# Interface replacements in a minibinder against a Corchorus TF-B3 domain-containing protein

The target was a TF-B3 domain-containing protein from Corchorus, possibly a single domain of it: MKTYRKKLSKTDIGVRLSFPTECFNEHFATLCDEKGAKGQGWFEATEDINTQKKWKFHLSTRKASHSHPKPVISAGWLPYVRAKRLREGDQIIFHVHKKGGQTRFTIQALRNFKLFGAQIWNNVEDFNPADASSSILS

The starting design was a 76-residue minibinder: SLDGVTLADAERVIEGMPNAEVRRLYREFRRRNPGIRSYFEFLDEFFDYVDEHIPNPEPLLDEIVDRLMRIARRRQ

The predicted pose of the binder on its target:
């Protein structure tokens, strides 16, 4: 299992996720054409390896004009932000699980708070108790 | 949340940025992409353009978003 962590910026909360470049290079390089100029594709992430709750993300990058791709998640991202009520400074973690030739992704959101003088990162849970019509996949 | 923010708002904010390089990139981007009329398509494509041409662009992008969030809050 490999782990990729990112602290969320204002842009990440408001527009799109700037995706960890290391994760893209190791696990999504096949989305790019043979010259590595441009790539896009969809992938699914769950909140736990055993959960059926799925988040579908559109991952893309512009051409690698400066030798480094700039991968982003656009479609599917803001629904995740809204469902978790994420804010600047929260962290997300992508986990990549490889087993039996299969690759699976999980996503986790963490929030920092202070308890007894220590900083603690805790899971951010869904907040939508009053609206059964909310879609996790939109 | 950027609910209630329009394309015109986004363009006005970008044109008013203190960073001259951002303003220059906006004019060049718009010249090359005059047909983009969707707020979401504009921000996605323009931010991608900034990412490509400015080293360490995140503080500038965050300032743009912060100004847009202020507009959204005032309209609630």
């Amino acid at each position: 299992m490999k782990t990729y962590r990112k602290k969320l910026s204002k842009t990440d909360i408001g527009v799109r996720l700037s995706f960890p470049t290391e994760c893209f290079n190791e696990h999504f390089a096949t989305l790019c054409d043979e010259k590595g100029a441009k790539g896009q594709g969809w992938f699914e992430a769950t909140e736990d390896i055993n959960t059926q709750k799925k988040w579908k993300f559109h991952l893309s990058t512009r051409k690698a004009s400066h030798s480094h791709p700039k991968p982003v998640i656009s479609a599917g991202w803001l629904p995740y932000v809204r469902a978790k009520r994420l804010r600047e400074g929260d962290q997300i973690i992508f986990h990549v699980h490889k087993k039996g030739g299969q690759t699976r992704f999980t996503i986790q959101a963490l929030r920092n708070f202070k308890l007894f003088g220590a900083q603690i990162w805790n899971n951010v849970e869904d907040f939508n108790p009053a609206d059964a019509s909310s879609s996790i996949l939109s | 949340s950027l609910d209630g923010v329009t394309l015109a708002d986004a363009e006005r904010v970008i044109e008013g940025m203190p960073n001259a390089e951002v303003r220059r990139l906006y004019r060049e981007f718009r010249r090359r992409n005059p047909g983009i009329r969707s707020y979401f398509e504009f921000l996605d494509e323009f931010f991608d353009y900034v990412d490509e041409h400015i080293p360490n662009p995140e503080p500038l992008l965050d300032e743009i978003v912060d100004r847009l969030m202020r507009i959204a809050r005032r309209r609630q």

The site centred on a short target helix, Lys10 to Val15, flanked by Ser9 and Arg16, and extended to a region containing Arg62 and Lys70. All structures and binding effects described here were computed rather than measured.

On helix 3 of the starting binder, Leu43 lay against target Val15 and Phe47 against target Thr11 and Val15, while Asp48 and Asp51 formed salt bridges with target Arg62 and Arg16, respectively. On binder helix 4, Leu61, Asp62, Val65 and Asp66 gathered around target Lys10 and Thr11. Each mutant was made from the running best, initially this design, and compared with it.

## Helices 3 and 4 around the short target helix

The replacement of binder leucine 61 to serine was evaluated for its effect on binding, and the prediction was strongly unfavorable. Leu61 had rested against target Thr11 and hydrogen-bonded to it through the binder backbone. Serine still made a hydrogen bond to Thr11 but lost the packing, suggesting that a polar contact could not substitute for leucine's nonpolar bulk.

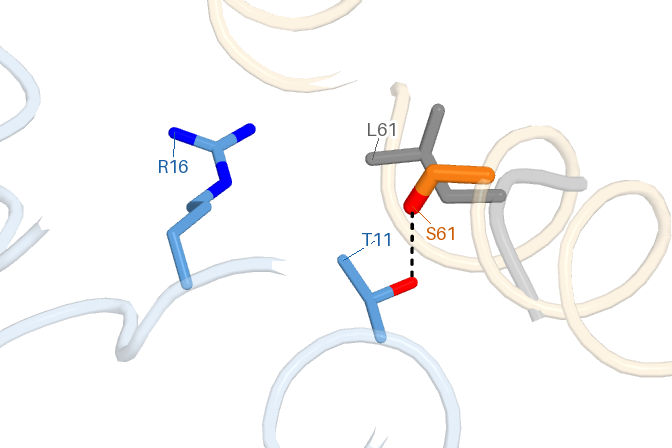
Binder leucine 61 to serine, with the old side chain in gray, the new one in orange, and target Thr11 and Arg16 in blue. Each close-up shows one of several predicted models, with close polar atoms joined by dashes; the text follows the consensus of the predictions, so the two can differ.

Changing phenylalanine 40 to proline left the predicted interaction about the same, and the mutant was not kept. Neither residue made a steady contact with the target from this position in helix 3, which probably explains why so drastic a change in chemistry mattered little.

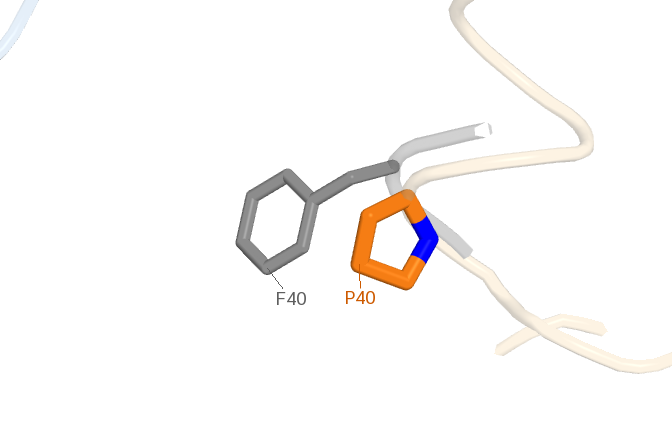
Binder phenylalanine 40 to proline, with no target residue near enough to be drawn.

After the change from leucine 61 to alanine, the binder was predicted to hold the target far more loosely than the running best did. The mutant could not be placed reliably, so its contacts were unknown. Alanine is nonpolar and suits a helix, but its methyl group was presumably too short to cover target Thr11 as leucine had.

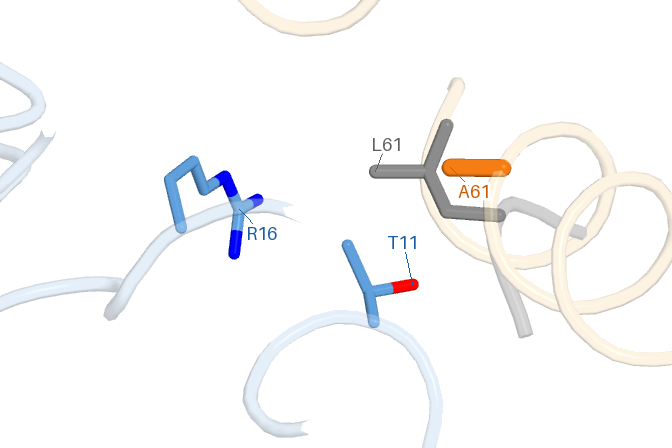
Binder leucine 61 to alanine, beside target Thr11 and Arg16.

For leucine 43 to tyrosine, the computed effect on binding was highly unfavorable. Leu43 had made a hydrophobic contact with target Val15, whereas the mutant had no dependable binding arrangement. A larger, rigid ring tipped with a hydroxyl may not have fitted the space beside the valine.

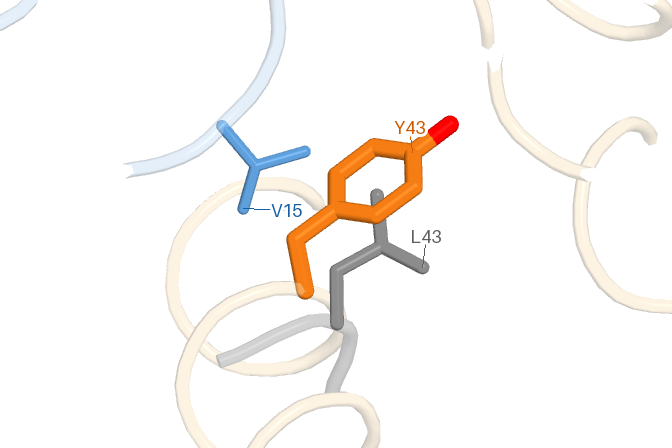
Binder leucine 43 to tyrosine, beside target Val15.

Changing aspartate 66 to glutamate made little difference to the modelled interaction, and aspartate was retained. Both residues lay against target Lys10, but only aspartate formed a salt bridge with it. The longer side chain thus kept the charge and lost the pairing, which suggested that this bridge contributed little.

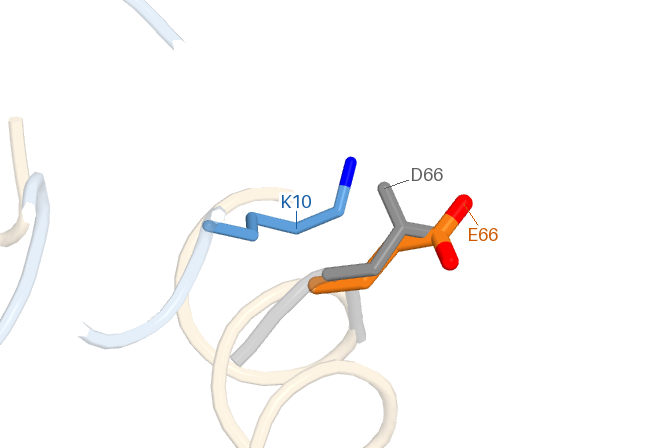
Binder aspartate 66 to glutamate, beside target Lys10.

With leucine 61 changed to proline, the expected hold on the target was much looser than that of the running best. No credible complex emerged to show what became of the contacts with target Thr11. Proline lacks both leucine's reach and a backbone amide hydrogen, so it could have disturbed packing and local hydrogen bonding together.

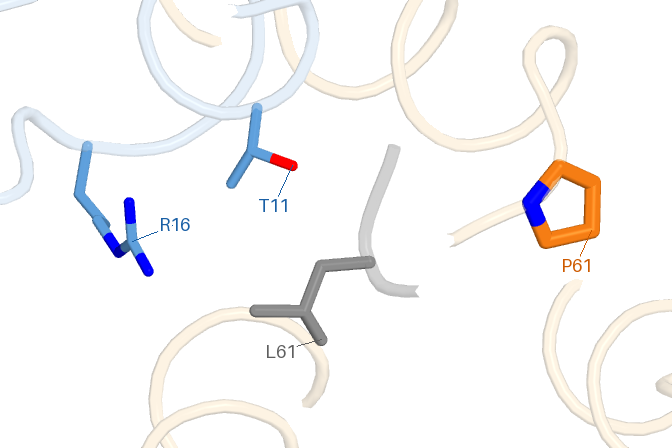
Binder leucine 61 to proline, with the mutant laid onto the earlier design's pose beside target Thr11 and Arg16.

## Helix 3 and the target surface around Val15, Arg16 and Arg62

When glutamate 52 to lysine was evaluated, the predicted effect on binding was strongly unfavorable. Glu52 had only grazed target Lys63 and Ser65, and the mutant's placement was uncertain, so direct contacts did not explain the size of the loss. One possibility was repulsion between the new positive charge and the basic target loop carrying Arg62 and Lys63.

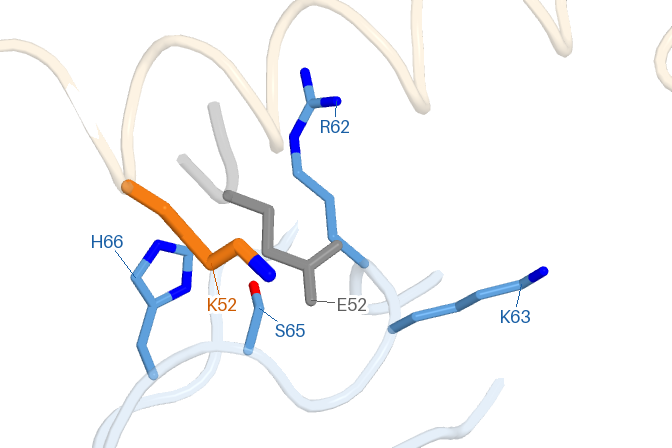
Binder glutamate 52 to lysine, with target Arg62, Lys63, Ser65 and His66.

The change from aspartate 48 to proline greatly weakened the predicted interaction. Asp48 had leaned against target Arg62 and formed a salt bridge with it, while the mutant found no well-defined position on the target. The replacement both removed an acid and put a helix-breaking residue next to binder Phe47, and this mutant alone could not separate the two effects.

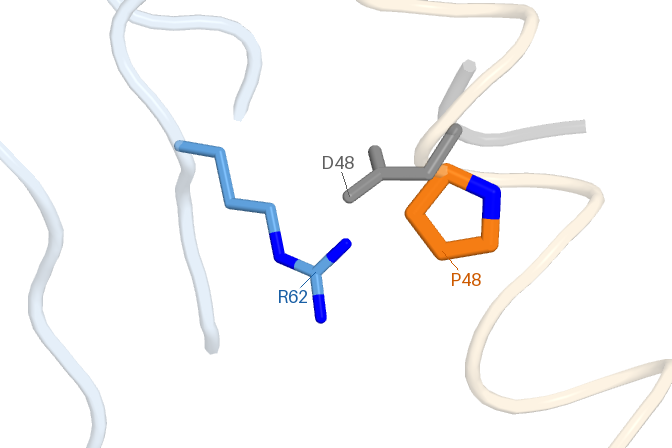
Binder aspartate 48 to proline, beside target Arg62.

After aspartate 51 to glutamine, the modelled binder held on far more loosely than the running best. Asp51 had formed a salt bridge with target Arg16, and no trustworthy complex was obtained without it. Glutamine can hydrogen-bond but is longer and uncharged, so the position appeared to need aspartate's charge, its compact shape, or both.

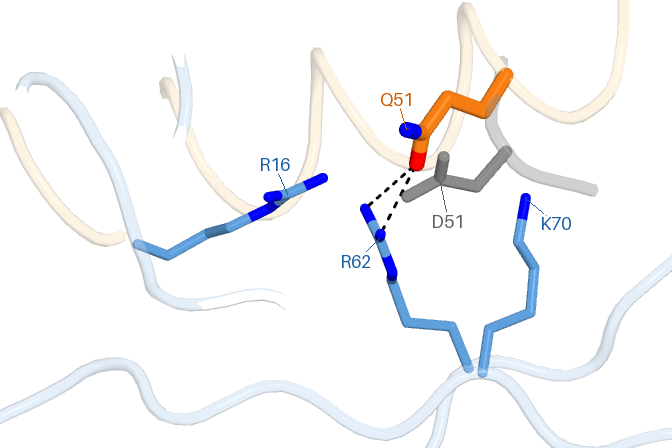
Binder aspartate 51 to glutamine, with target Arg16, Arg62 and Lys70.

Glutamate 45 to proline was assessed for its effect on binding, and the prediction was favorable, making this mutant the running best. Neither residue touched the target consistently, but the neighbouring binder Asp44 now settled against target Val15. Proline may have adjusted the local shape of helix 3, although the contacts did not establish a mechanism.

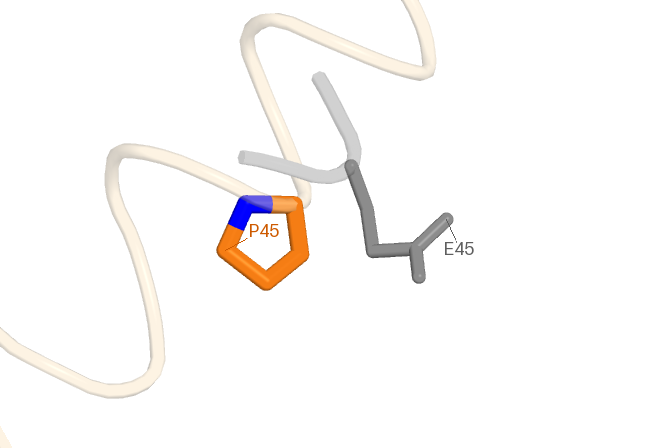
Binder glutamate 45 to proline, with no target residue close enough to appear.

In the Pro45 design, aspartate 44 to threonine left the predicted interaction essentially unchanged and was not carried forward. Threonine lay against target Arg16, whereas aspartate had touched Val15. Binder Asp48 lost its packing and salt bridge with target Arg62, while binder Glu52 left target Lys63 and formed a bridge to Arg62. These gains and losses may have roughly cancelled.

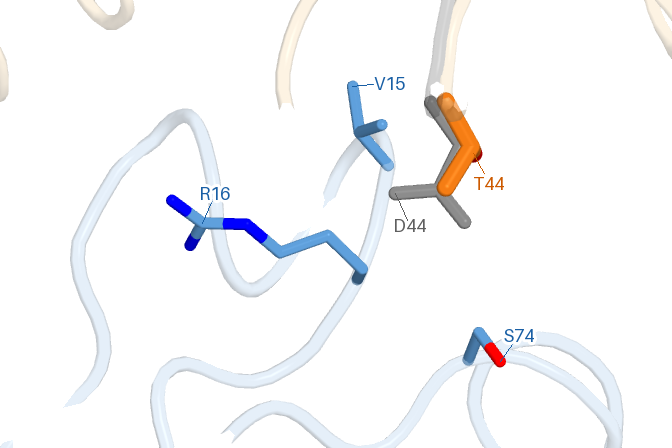
Binder aspartate 44 to threonine, with target Val15, Arg16 and Ser74.

Once leucine 43 was changed to phenylalanine, the binder was expected to grip the target much less tightly than the running best. Leucine's contact with target Val15 gave way to an unresolved binding arrangement. Because phenylalanine lacks tyrosine's hydroxyl and also fared poorly, the size or flat shape of the ring was the likelier problem in both mutants.

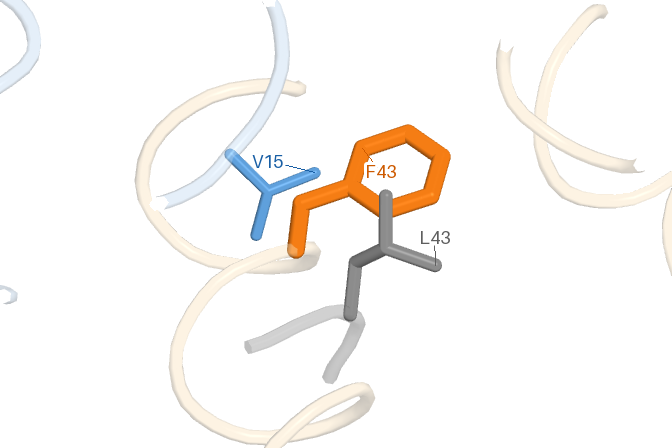
Binder leucine 43 to phenylalanine, beside target Val15.

For aspartate 44 to leucine, the computed verdict on binding was favorable, and Leu44 joined Pro45 in the running best. The contact at this position moved from target Val15 to Arg16, whose side chain offers a nonpolar stretch as well as a charge. Threonine had also reached Arg16 without benefit, so leucine's larger hydrophobic surface may have mattered.

The effects extended to helix 4. Binder Glu58 gained a hydrogen bond to target Ser9, although it also approached the similarly charged target Asp12, and binder Asp62 recovered a hydrogen bond to the backbone of target Lys10. Part of the gain could therefore have come from better seating of the whole binder.

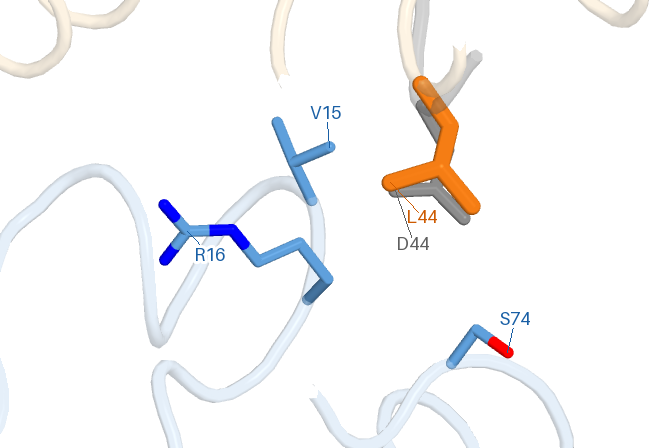
Binder aspartate 44 to leucine, with target Val15, Arg16 and Ser74.

## The N-terminal loop and the contacts with target Lys10 and Arg62

Changing leucine 2 to lysine weakened the predicted interaction, so leucine stayed. This loop residue had rested on target Gly14 in the starting design but only brushed Gly14 and Val15 in the running best, and lysine made no lasting contact. The cost may have reflected the loss of a light hydrophobic touch or the addition of positive charge near a basic site.

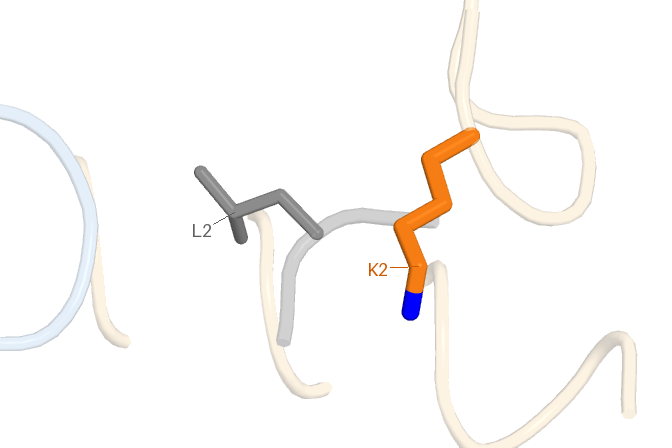
Binder leucine 2 to lysine, with the old binder laid onto the new pose and no target residue near enough to be drawn.

After aspartate 66 to serine, the binder was predicted to hold on about as tightly as the running best, which was retained. Serine stayed against target Lys10 without the salt bridge. As with glutamate, the ion pair seemed dispensable, and here the negative charge itself was gone as well.

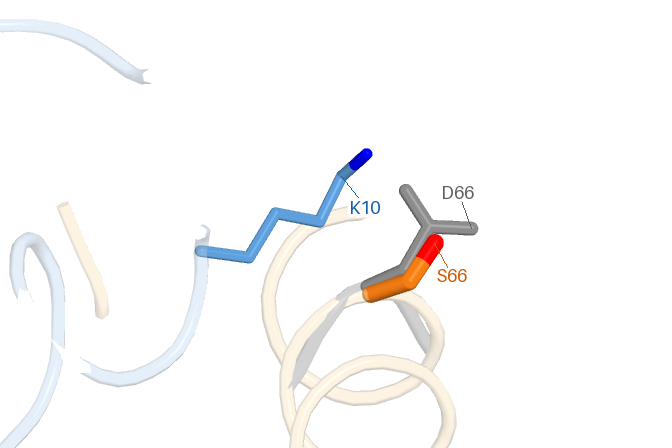
Binder aspartate 66 to serine, beside target Lys10.

Aspartate 48 to serine was evaluated as neutral for predicted binding and was not adopted. In the running best, Asp48 touched target Arg62 without a salt bridge, and serine gave up that contact. This tolerance pointed to backbone disruption as the cause of the earlier loss with proline, although that mutant had been made in a design that still had the bridge.

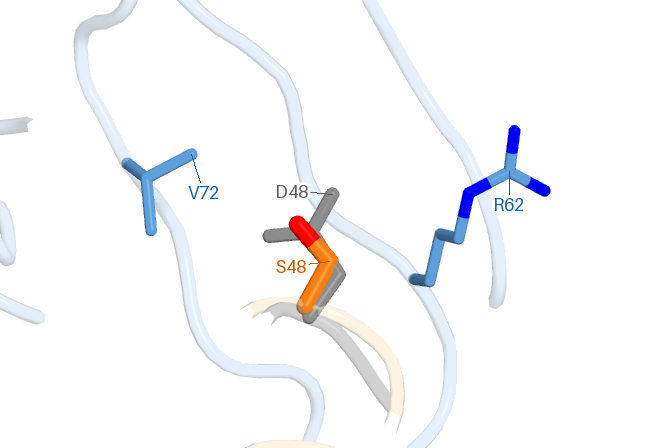
Binder aspartate 48 to serine, with target Arg62 and Val72.

## Helix 4 along target Ser9 to Asp12

The change from glutamate 58 to lysine sharply weakened the modelled interaction. Glu58 had packed against and hydrogen-bonded to target Ser9 and formed a salt bridge with target Arg16, despite lying near target Asp12. Lysine scarcely reached Ser9, and binder Leu61 lost its packing against target Thr11. Any relief of repulsion from Asp12 was apparently outweighed by these losses and by placing a positive charge near Arg16.

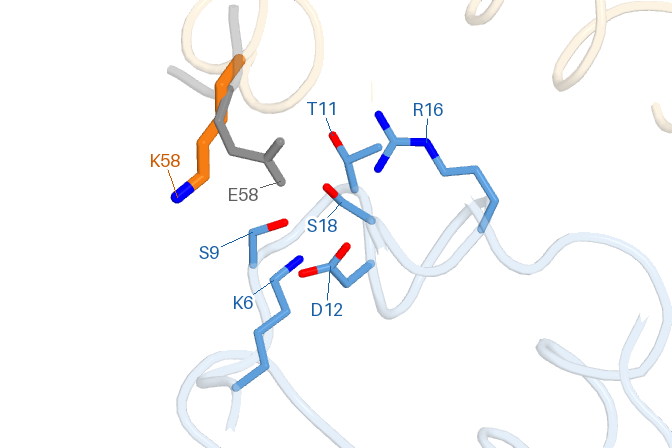
Binder glutamate 58 to lysine, with target residues including Ser9, Thr11, Asp12 and Arg16.

With aspartate 66 changed to asparagine, the expected hold on the target roughly matched that of the running best, and aspartate again remained. The neutral amide kept contact with target Lys10 but could not form the salt bridge, in agreement with the tolerance of glutamate and serine here.

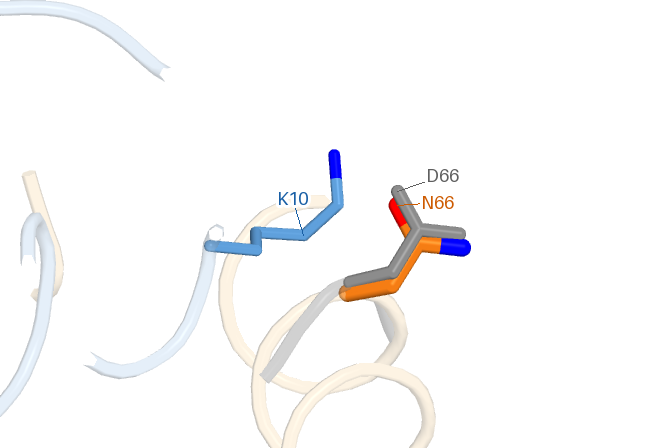
Binder aspartate 66 to asparagine, beside target Lys10.

Leucine 61 to serine was evaluated again, now alongside Leu44 and Pro45, and the binding prediction was strongly unfavorable. Leu61 had maintained its packing and backbone hydrogen bond with target Thr11, and this time the serine mutant could not be positioned with any certainty. The changes in helix 3 evidently did not compensate for removing the leucine.

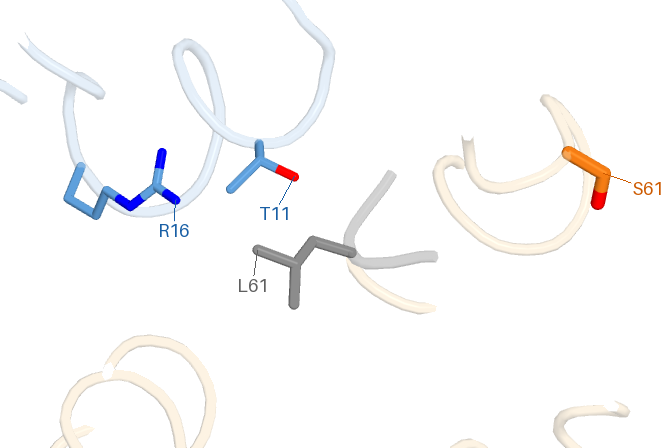
Binder leucine 61 to serine, with the mutant superimposed on the earlier design's pose beside target Thr11 and Arg16.

## The interface as a whole

The best design overall carried glutamate 45 to proline and aspartate 44 to leucine. Its interface was modelled with confidence, and it was predicted to bind far better than the starting design.

Its sequence was: SLDGVTLADAERVIEGMPNAEVRRLYREFRRRNPGIRSYFEFLLPFFDYVDEHIPNPEPLLDEIVDRLMRIARRRQ

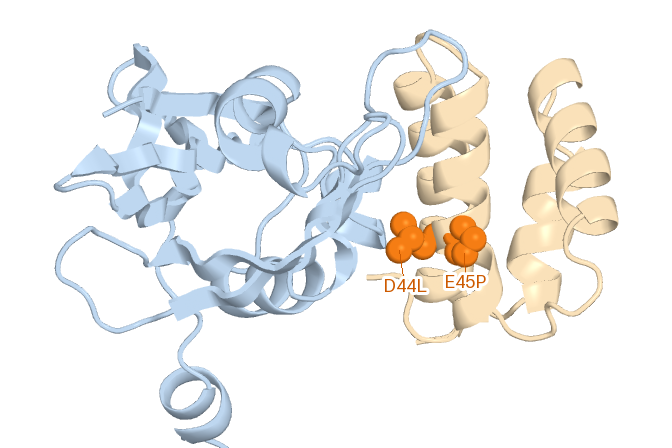
The whole final complex, with the target in pale blue, the binder in pale orange, and the side chains that differ from the start as orange spheres.

The predictions favored a binder that met target Thr11, Val15 and Arg16 with well-fitted aliphatic side chains, namely leucines at binder positions 61, 43 and 44, respectively. Proline was favored at position 45, apparently through an indirect effect, and Leu44 was examined only in its presence. Binder Phe47, Asp62 and Val65 also contacted the short target helix but were never replaced, so their importance remained untested.

Around this nonpolar centre, the predictions favored acids facing the target's arginines: binder Asp51 and Glu58 at Arg16, and binder Glu52 near Arg62. Not every acid was needed, since position 66 accepted several polar residues and position 48 accepted serine. The binder replacements to avoid, by the same predictions, were small residues or proline at 61, aromatic rings at 43, proline at 48, glutamine at 51, and lysine at 52, 58 or, less severely, 2.